Nanobody design against a betaproteobacterial J domain-containing protein

The target is a J domain-containing protein from Betaproteobacteria, and the sequence used may be just one domain of it. J domains are best known as partners of Hsp70 chaperones.

Target sequence: MTDYYQTLGVLDQASDVVIHSAYQALSKHHQHILQDSTTSLVEQNQARLDLQAIEQAYQILGDPIKRKEYDSARNHNPYELGKKFGKFFSKFKN

The site is a mostly helical surface with an adjoining loop. The binder is a 119-residue nanobody, numbered sequentially along its chain and not by an antibody scheme.

Starting nanobody: QVQLVESGGGLVQAGGSLRLSCAASGSIFNVFSTGWYRQAPGKQRELVATITGAGSTNYADSVKGRFTISRDNAKNTVYLQMNSLKPEDTAVYYCRHLLVRAGSVYDYWGQGTQVTVSS

Predicted starting complex, target first:
């Protein structure tokens, strides 16, 4: 099961400000790869996958209510975490 | 500062196997992703395999089924197991870490390790 904190490269006790800053930095970095005409197709495809994962994680961790629900499910039941949040990941697959 | 050191390269016959290691100096945490890239003489560097901080993996079509990327967090090391090697796999292999620190993204590369596959 994918851990959204690991997806953004932040600690699970990170403040909302740290999470937002990581999201912005990662998004900017990967958008730049997509706009660079010298970047290979394989690298551009990987950057698209990375952006999908970044966005999916932030849709949960960037919302205080959804983050609280995510943290509760994550700490109590890994099976429930997979049911609740796993579908977001597959929705953004190419 | 973060330093990445690749090792495990060498000369191997076609059909053989090698295991590359990418060891990171110091305490590395909060790694967004690690990638293995390769560059043959006169060609552009290409992405071979990636592993994210969450453990998700992806591979270039040319190596899928033959190469496996993995991570040992206790040793702060990322591996590339290369099986069923072919002469076209001959290249310098580089590891790359992408980190997020203090609102910035940092991109670290190793010096590379040579892999040569003879027919």
């Amino acid at each position: 099961m994918t851990d959204y904190y690991q997806t953004l490269g932040v600690l699970d006790q990170a403040s909302d400000v740290v999470i937002h800053s990581a999201y912005q930095a990662l998004s900017k970095h990967h958008q730049h790869i997509l706009q660079d005409s010298t970047t290979s197709l394989v690298e551009q495809n990987q950057a698209r996958l990375d952006l999908q994962a970044i966005e999916q994680a932030y849709q949960i961790l960037g919302d205080p209510i959804k983050r609280k629900e995510y943290d509760s499910a994550r700490n109590h039941n890994p099976y429930e975490l997979g049911k609740k949040f796993g579908k977001f990941f597959s929705k953004f697959k190419n | 500062q973060v330093q990445l050191v690749e090792s495990g390269g060498g000369l191997v016959q076609a059909g053989g196997s090698l295991r590359l290691s990418c060891a990171a100096s110091g305490s590395i945490f909060n790694v967004f992703s690690t990638g293995w890239y390769r560059q043959a003489p006169g060609k552009q560097r290409e992405l071979v395999a990636t592993i994210t901080g969450a453990g998700s993996t992806n591979y270039a079509d040319s190596v899928k089924g033959r190469f496996t990327i993995s991570r040992d967090n206790a040793k702060n090391t990322v591996y590339l197991q290369m099986n069923s090697l072919k002469p076209e796999d001959t290249a310098v292999y580089y590891c790359r870490h992408l980190l997020v620190r203090a609102g910035s993204v940092y991109d670290y590369w190793g010096q590379g390790t040579q892999v040569t596959v003879s027919s």

At the start, the binder's CDR1 puts Phe32 among target Thr7, Leu26, His30, Asp50 and Ile54, and Asn30 against target Gly9. CDR3 lies along target Ala22, Ala25, Leu26 and His29. Binder Thr50 and Asn58 hydrogen-bond to target Gln46, and framework Leu47 rests on target Val42, Glu43 and Gln46.

All structures and binding changes here are computed predictions, not measurements. Each step makes one or more substitutions in the parent, meaning the best nanobody so far, and is compared with it.

Step 1. V105L lengthens a CDR3 side chain that rests on target Ala25, Leu26 and His29. The effect on predicted binding is favorable, and the variant becomes the parent. Leu105 keeps the same three partners, and binder Val100 now also reaches target Gly9. The extra carbon probably fills out this largely nonpolar patch.

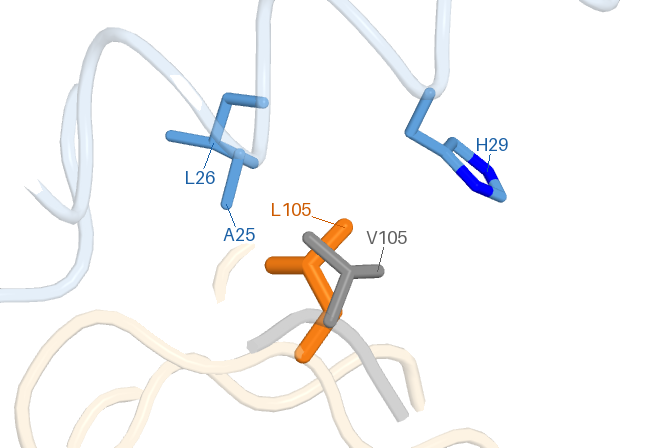
V105L beside target Ala25, Leu26 and His29, with the old side chain gray, the new one orange and the target's residues blue. In every panel, a dashed line is a polar contact in that particular model; the text goes by what most predictions agree on, which may be fewer bonds.

Step 2. L98M replaces a CDR3 leucine lying against target His29. The expectation is that it weakens binding greatly, so the parent stays. The variant has no reliable placement on the target, leaving no contacts to read. Methionine is also hydrophobic, but its flexible, unbranched chain may fit the histidine less well.

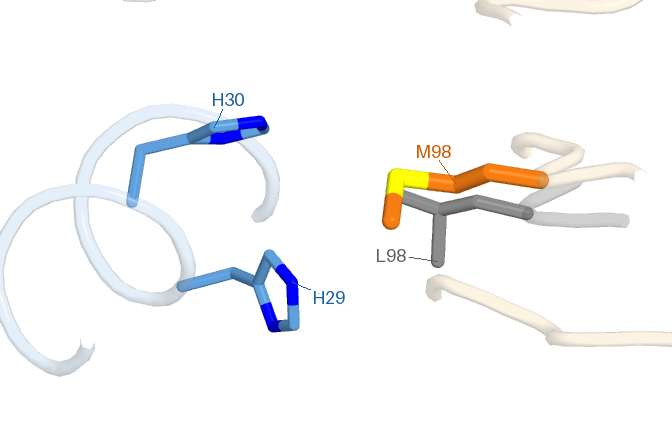
L98M with target His29 and His30.

Step 3. G103Q and L105V are made together in CDR3. Gly103 grazes target Val18, Ser21, Ala22 and Ala25, while Leu105 covers target Ala25, Leu26 and His29. Predicted affinity falls steeply, and the pair is dropped. No dependable complex emerges. Glutamine may crowd the helix, but the return to valine also undoes step 1, so their shares cannot be separated.

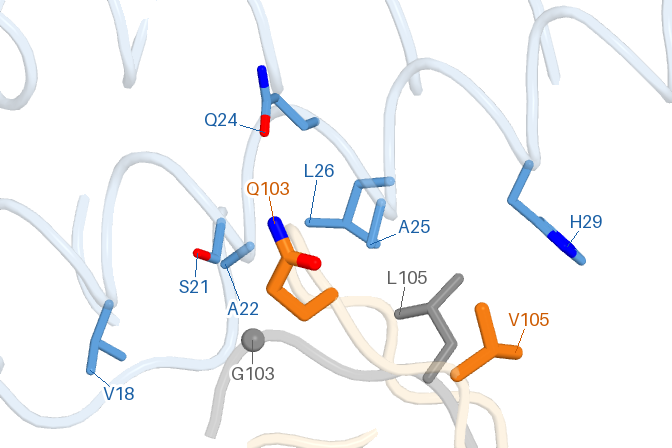
G103Q and L105V overlaid on the parent's pose, along the target stretch from Val18 to His29.

Step 4. F29S swaps an aromatic CDR1 residue with no consistent target contact for a small polar one. The effect on modelled binding is about neutral, and Phe29 is retained. Ser29 likewise makes no lasting contact, though neighboring Asn30 loses touch with target Gly9. Position 29 seems to contribute little to the interface.

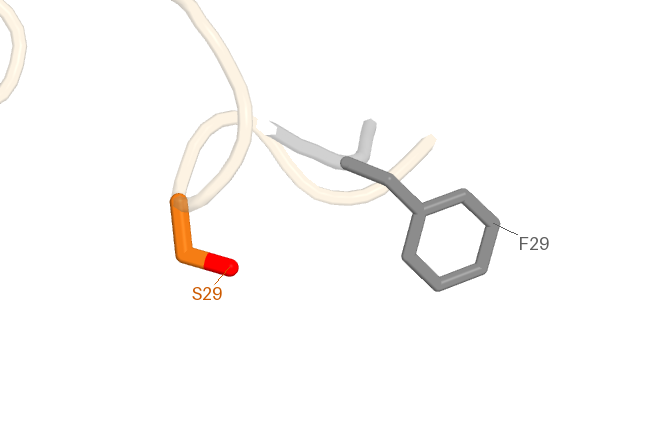
F29S with the parent laid onto the new pose and no target residue near enough to draw.

Step 5. G103A alone adds a methyl group where the binder skims target Val18, Ser21, Ala22 and Ala25. It is expected to weaken binding severely and is not kept. The binding pose becomes uncertain. Since even alanine has this effect, the loop probably either passes too close to the helix for a side chain or needs a backbone shape that favors glycine.

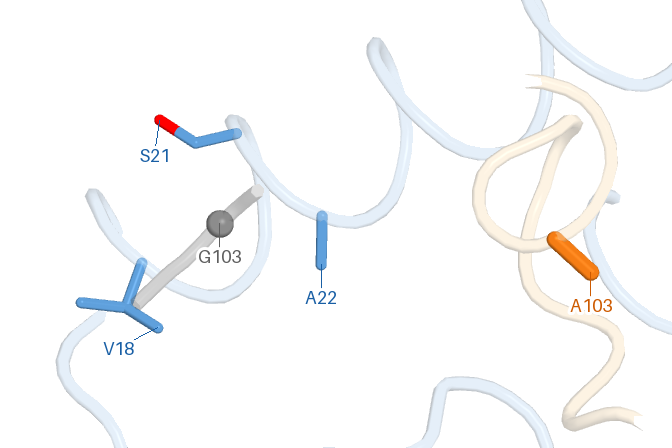
G103A overlaid on the parent's pose, near target Val18, Ser21 and Ala22.

Step 6. T50N changes a CDR2 threonine that both leans on and hydrogen-bonds to target Gln46. Predicted affinity improves, and this variant is the new parent. Asn50 still lies against Gln46 but lacks the hydrogen bond. The contacts do not explain the gain, though they suggest that this bond is dispensable.

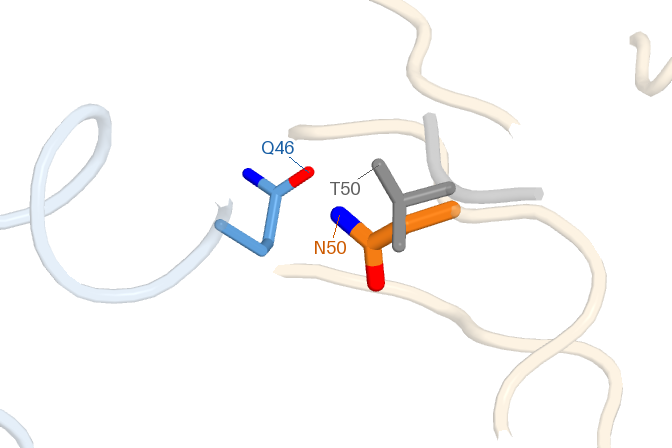
T50N next to target Gln46.

Step 7. L98M is tried again, now with Asn50 present and Leu98 still against target His29. The effect on computed binding is detrimental, though less so than in step 2, and Leu98 stays. This time the complex is placed, with Met98 touching His29. The partner is the same, so the likely difference is how closely the side chain fits it.

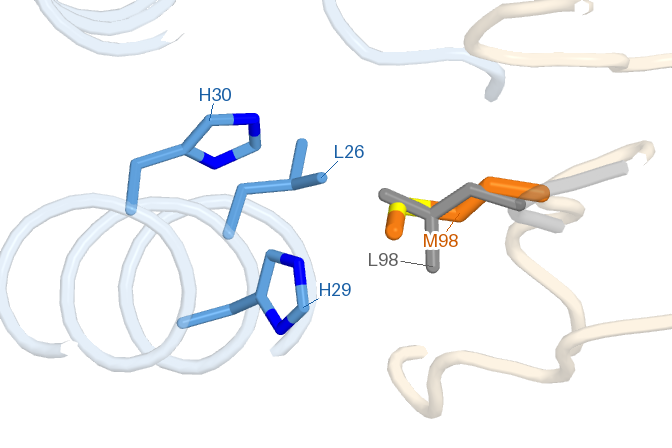
L98M with target Leu26, His29 and His30.

Step 8. N30Q lengthens a CDR1 amide that, in the current parent, lies along the target loop at Gly9, Val10 and Leu11. The prediction is that it weakens binding, so it is set aside. Gln30 keeps all three contacts and adds a hydrogen bond to the backbone of Val10. The contacts alone do not account for the loss, and an added hydrogen bond is evidently no guarantee of a gain.

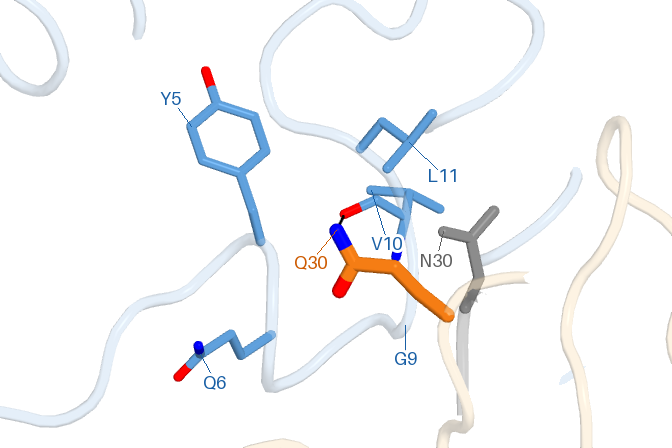
N30Q beside target Tyr5, Gln6, Gly9, Val10 and Leu11.

Step 9. V31H puts an imidazole ring at a CDR1 position that only brushes target Gln6 and Gly9. Predicted affinity drops sharply, and the parent is unchanged. The variant cannot be positioned with confidence. A larger, more polar side chain may crowd the target or disturb the loop carrying binder Asn30 and Phe32.

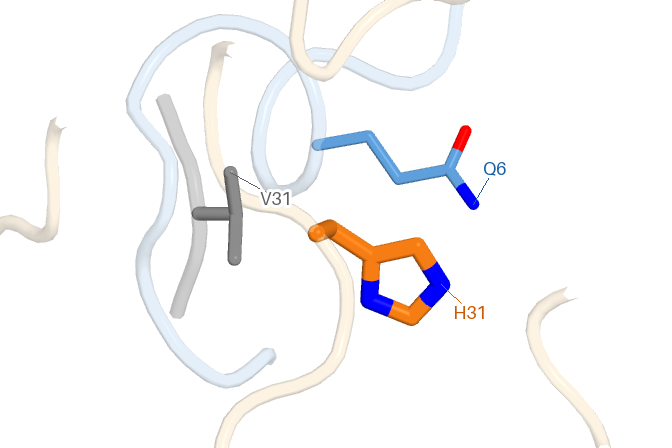
V31H overlaid on the parent's pose, near target Gln6.

Step 10. N30Y brings an aromatic ring to the position facing target Gly9, Val10 and Leu11. The effect on predicted binding is unfavorable, and Asn30 remains. Tyr30 touches only Gly9. Both longer replacements fare worse, which suggests that a compact residue suits this loop.

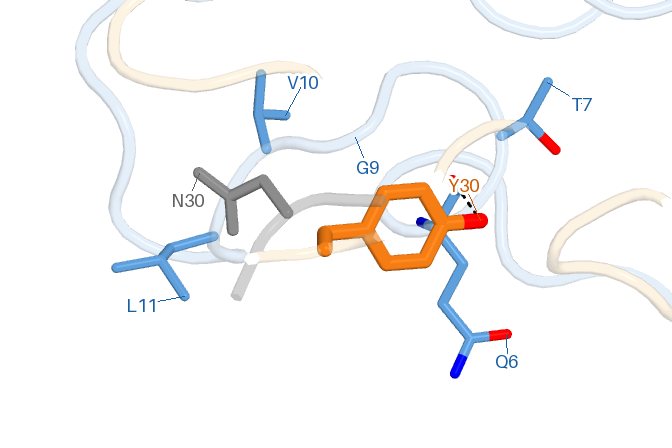
N30Y beside target Gln6, Thr7, Gly9, Val10 and Leu11.

Step 11. F32Y adds a hydroxyl to the CDR1 ring nestled among target Thr7, Leu8, Leu26, His30, Asp50 and Ile54. It is expected to weaken binding substantially and is not carried forward. Tyr32 hydrogen-bonds to His30 but loses Leu8 and Asp50. Elsewhere, target Gln46 gains contact with binder Asn58 and loses it with Asn50. The hydroxyl probably shifts the ring in a snug, partly hydrophobic pocket, at a cost the new bond does not repay.

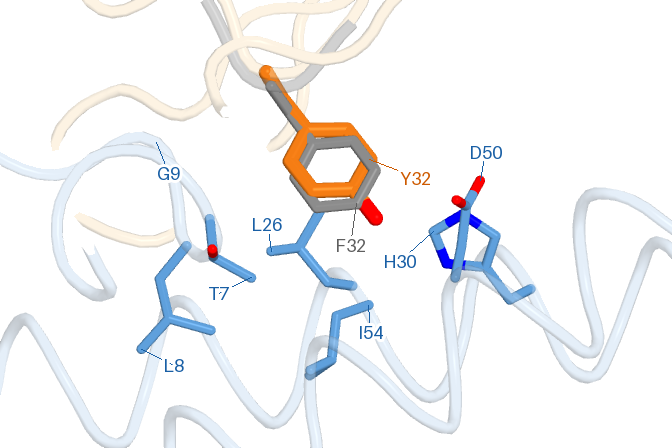
F32Y among target Thr7, Leu8, Gly9, Leu26, His30, Asp50 and Ile54.

Step 12. Y59F removes the hydroxyl from a CDR2 residue in marginal contact with target Val42. Predicted affinity is roughly maintained, and the parent keeps Tyr59. Phe59 is just as peripheral to Val42, so the hydroxyl appears to matter little.

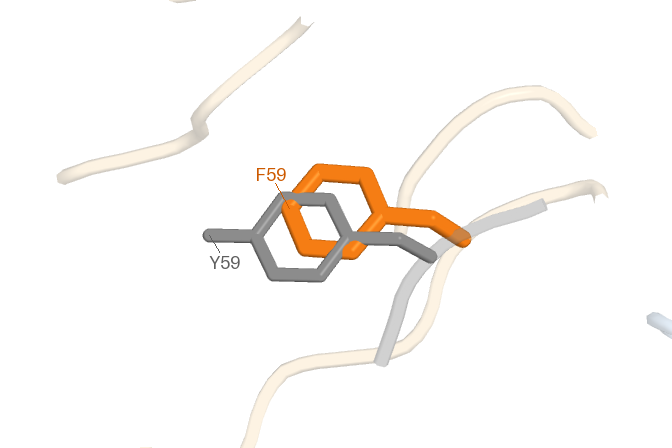
Y59F, with no target residue near enough to draw.

Step 13. L98N replaces the leucine against target His29 with a polar residue of similar shape. The effect on modelled binding is strongly detrimental, and the substitution is discarded. No trustworthy pose is found. Taken with the methionine results, this suggests that the position needs both leucine's nonpolar surface and its branched shape.

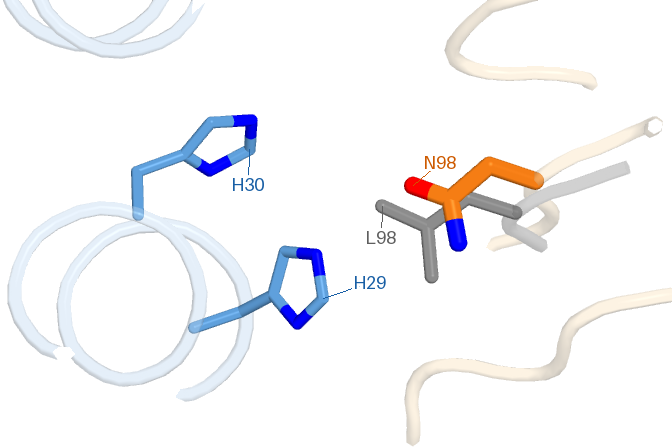
L98N with target His29 and His30.

Step 14. G103L and L105V alter the glycine skirting target Val18, Ser21, Ala22 and Ala25 and the leucine on target Ala25, Leu26 and His29. The pair is expected to weaken binding greatly, and the parent stands. Again the nanobody has no settled placement. The result fits the apparent need for glycine seen in step 5, although Val105 may contribute.

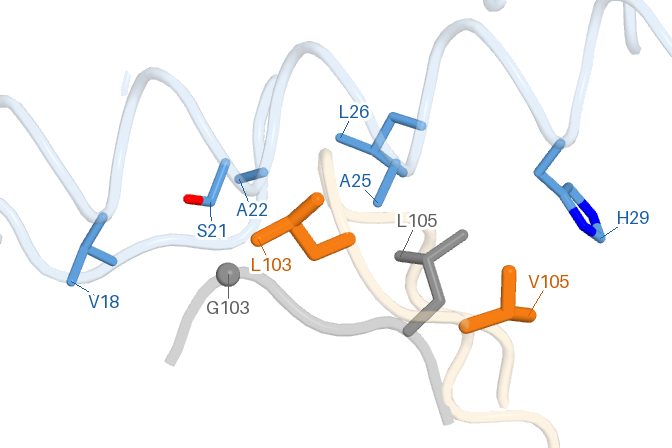
G103L and L105V overlaid on the parent's pose, near target Val18, Ser21, Ala22, Ala25, Leu26 and His29.

Step 15. A54S is combined with L105V. Ala54, in CDR2, lightly touches target Thr2, Gln6 and Thr7, and Leu105 sits on target Ala25, Leu26 and His29. Predicted affinity worsens markedly, and neither is kept. Ser54 brushes only Gln6 and Thr7, Val105 keeps the leucine's partners, and binder Asn30 loses target Leu11. Step 1 suggests that valine explains some of the loss, but serine's part is unknown.

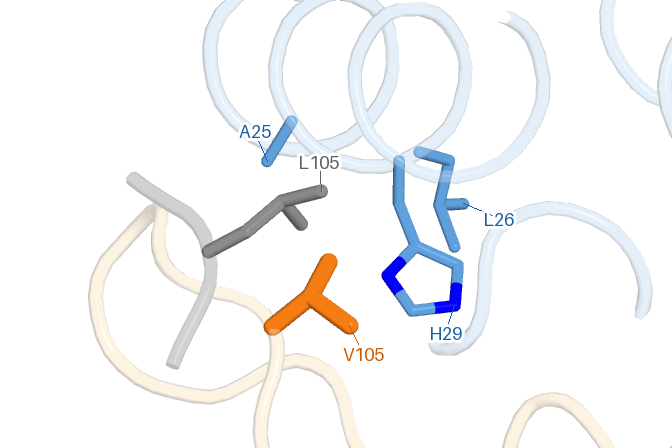
L105V beside target Ala25, Leu26 and His29.

Step 16. N50H and V100I enlarge two binder residues: Asn50 lies against target Gln46, and Val100 against target Ala22 and Leu26. The effect on predicted binding is favorable, and both pass into the parent. His50 keeps the Gln46 contact and restores a hydrogen bond to it, while Ile100 reaches target Val10 as well. Binder Tyr37 now meets target Glu43, and Gly103 forms a backbone-to-backbone hydrogen bond with target Ala22. Better polar pairing and fuller hydrophobic filling are both plausible, but neither substitution is tested alone.

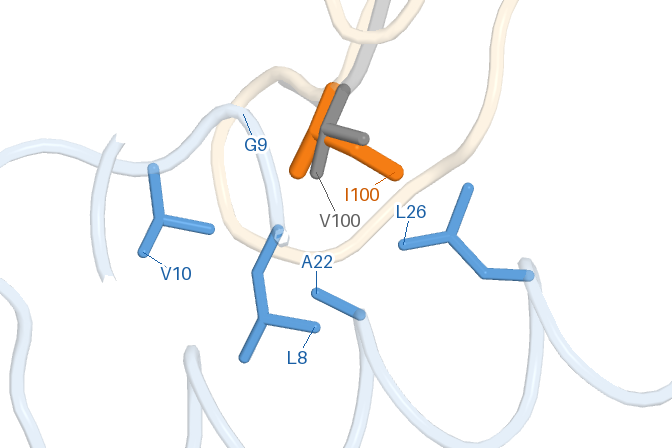
V100I among target Leu8, Gly9, Val10, Ala22 and Leu26.

Step 17. G53N and G103R give side chains to two binder glycines. Gly53, in CDR2, just reaches target Gln6, and Gly103 holds the backbone hydrogen bond to target Ala22. The prediction is much weaker binding, so both glycines stay. The complex has no convincing arrangement. Arginine at 103 is a likely cause given step 5, but the effect of Asn53 is not isolated.

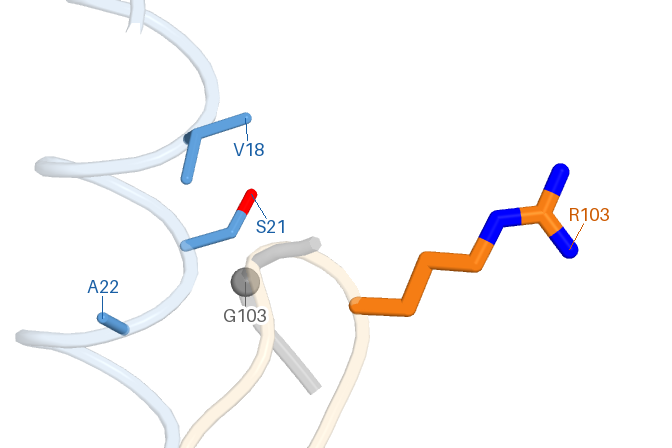
G103R overlaid on the parent's pose, near target Val18, Ser21 and Ala22.

Step 18. I100Y places an aromatic residue where isoleucine contacts target Val10, Ala22 and Leu26. Predicted affinity declines steeply, and Ile100 is retained. The variant yields no reliable pose. A hollow that accommodates valine or isoleucine is probably too small, or too nonpolar, for tyrosine.

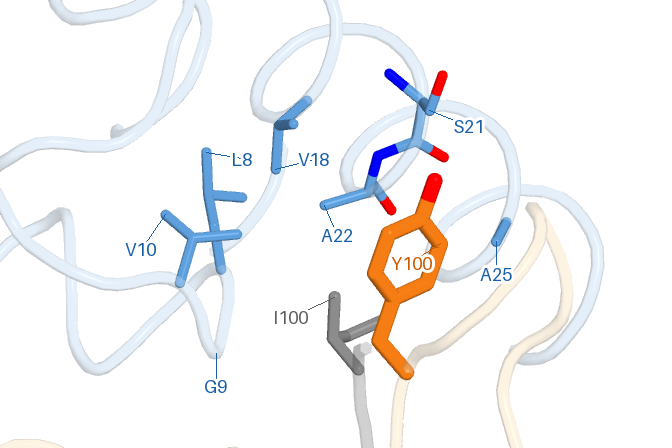
I100Y near target Leu8, Gly9, Val10, Val18, Ser21, Ala22 and Ala25.

The best design overall comes from step 16. It carries T50H (by way of asparagine), V100I and V105L. Its interface is modelled with confidence, and its predicted binding is far better than the starting nanobody's.

Final nanobody: QVQLVESGGGLVQAGGSLRLSCAASGSIFNVFSTGWYRQAPGKQRELVAHITGAGSTNYADSVKGRFTISRDNAKNTVYLQMNSLKPEDTAVYYCRHLLIRAGSLYDYWGQGTQVTVSS

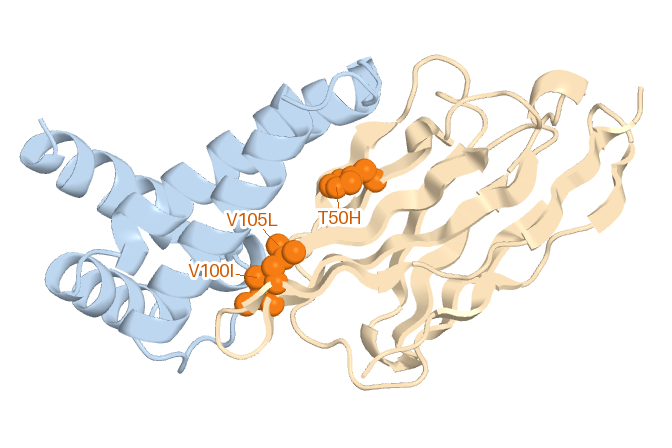
The whole final complex, with the target pale blue, the binder pale orange and the side chains that differ from the start as orange spheres.

The predictions favor a binder that covers the target helix from Ala22 to His29 with medium-sized aliphatic side chains: leucine at binder 98 and 105, and isoleucine or valine at 100. Gly103 lets CDR3 lie close to that helix, and binder Arg96 hydrogen-bonds to target His29. In CDR1, they favor phenylalanine at 32 for the pocket around target Leu8, Leu26 and Ile54, and a compact asparagine at 30 for the adjoining loop.

At target Gln46, the favored design offers hydrogen bonds from His50 and Asn58. Binder Tyr37, Leu47 and Ala60 cover the neighboring target Val42 and Glu43, though none of the three is varied. Binder positions 29 and 59 tolerate the one substitution tried at each.

The predictions argue against a side chain at binder 103, methionine or asparagine at 98, tyrosine at 32 or 100, histidine at 31, longer residues at 30 and a return to valine at 105. On this target they reward close fit more consistently than extra hydrogen bonds.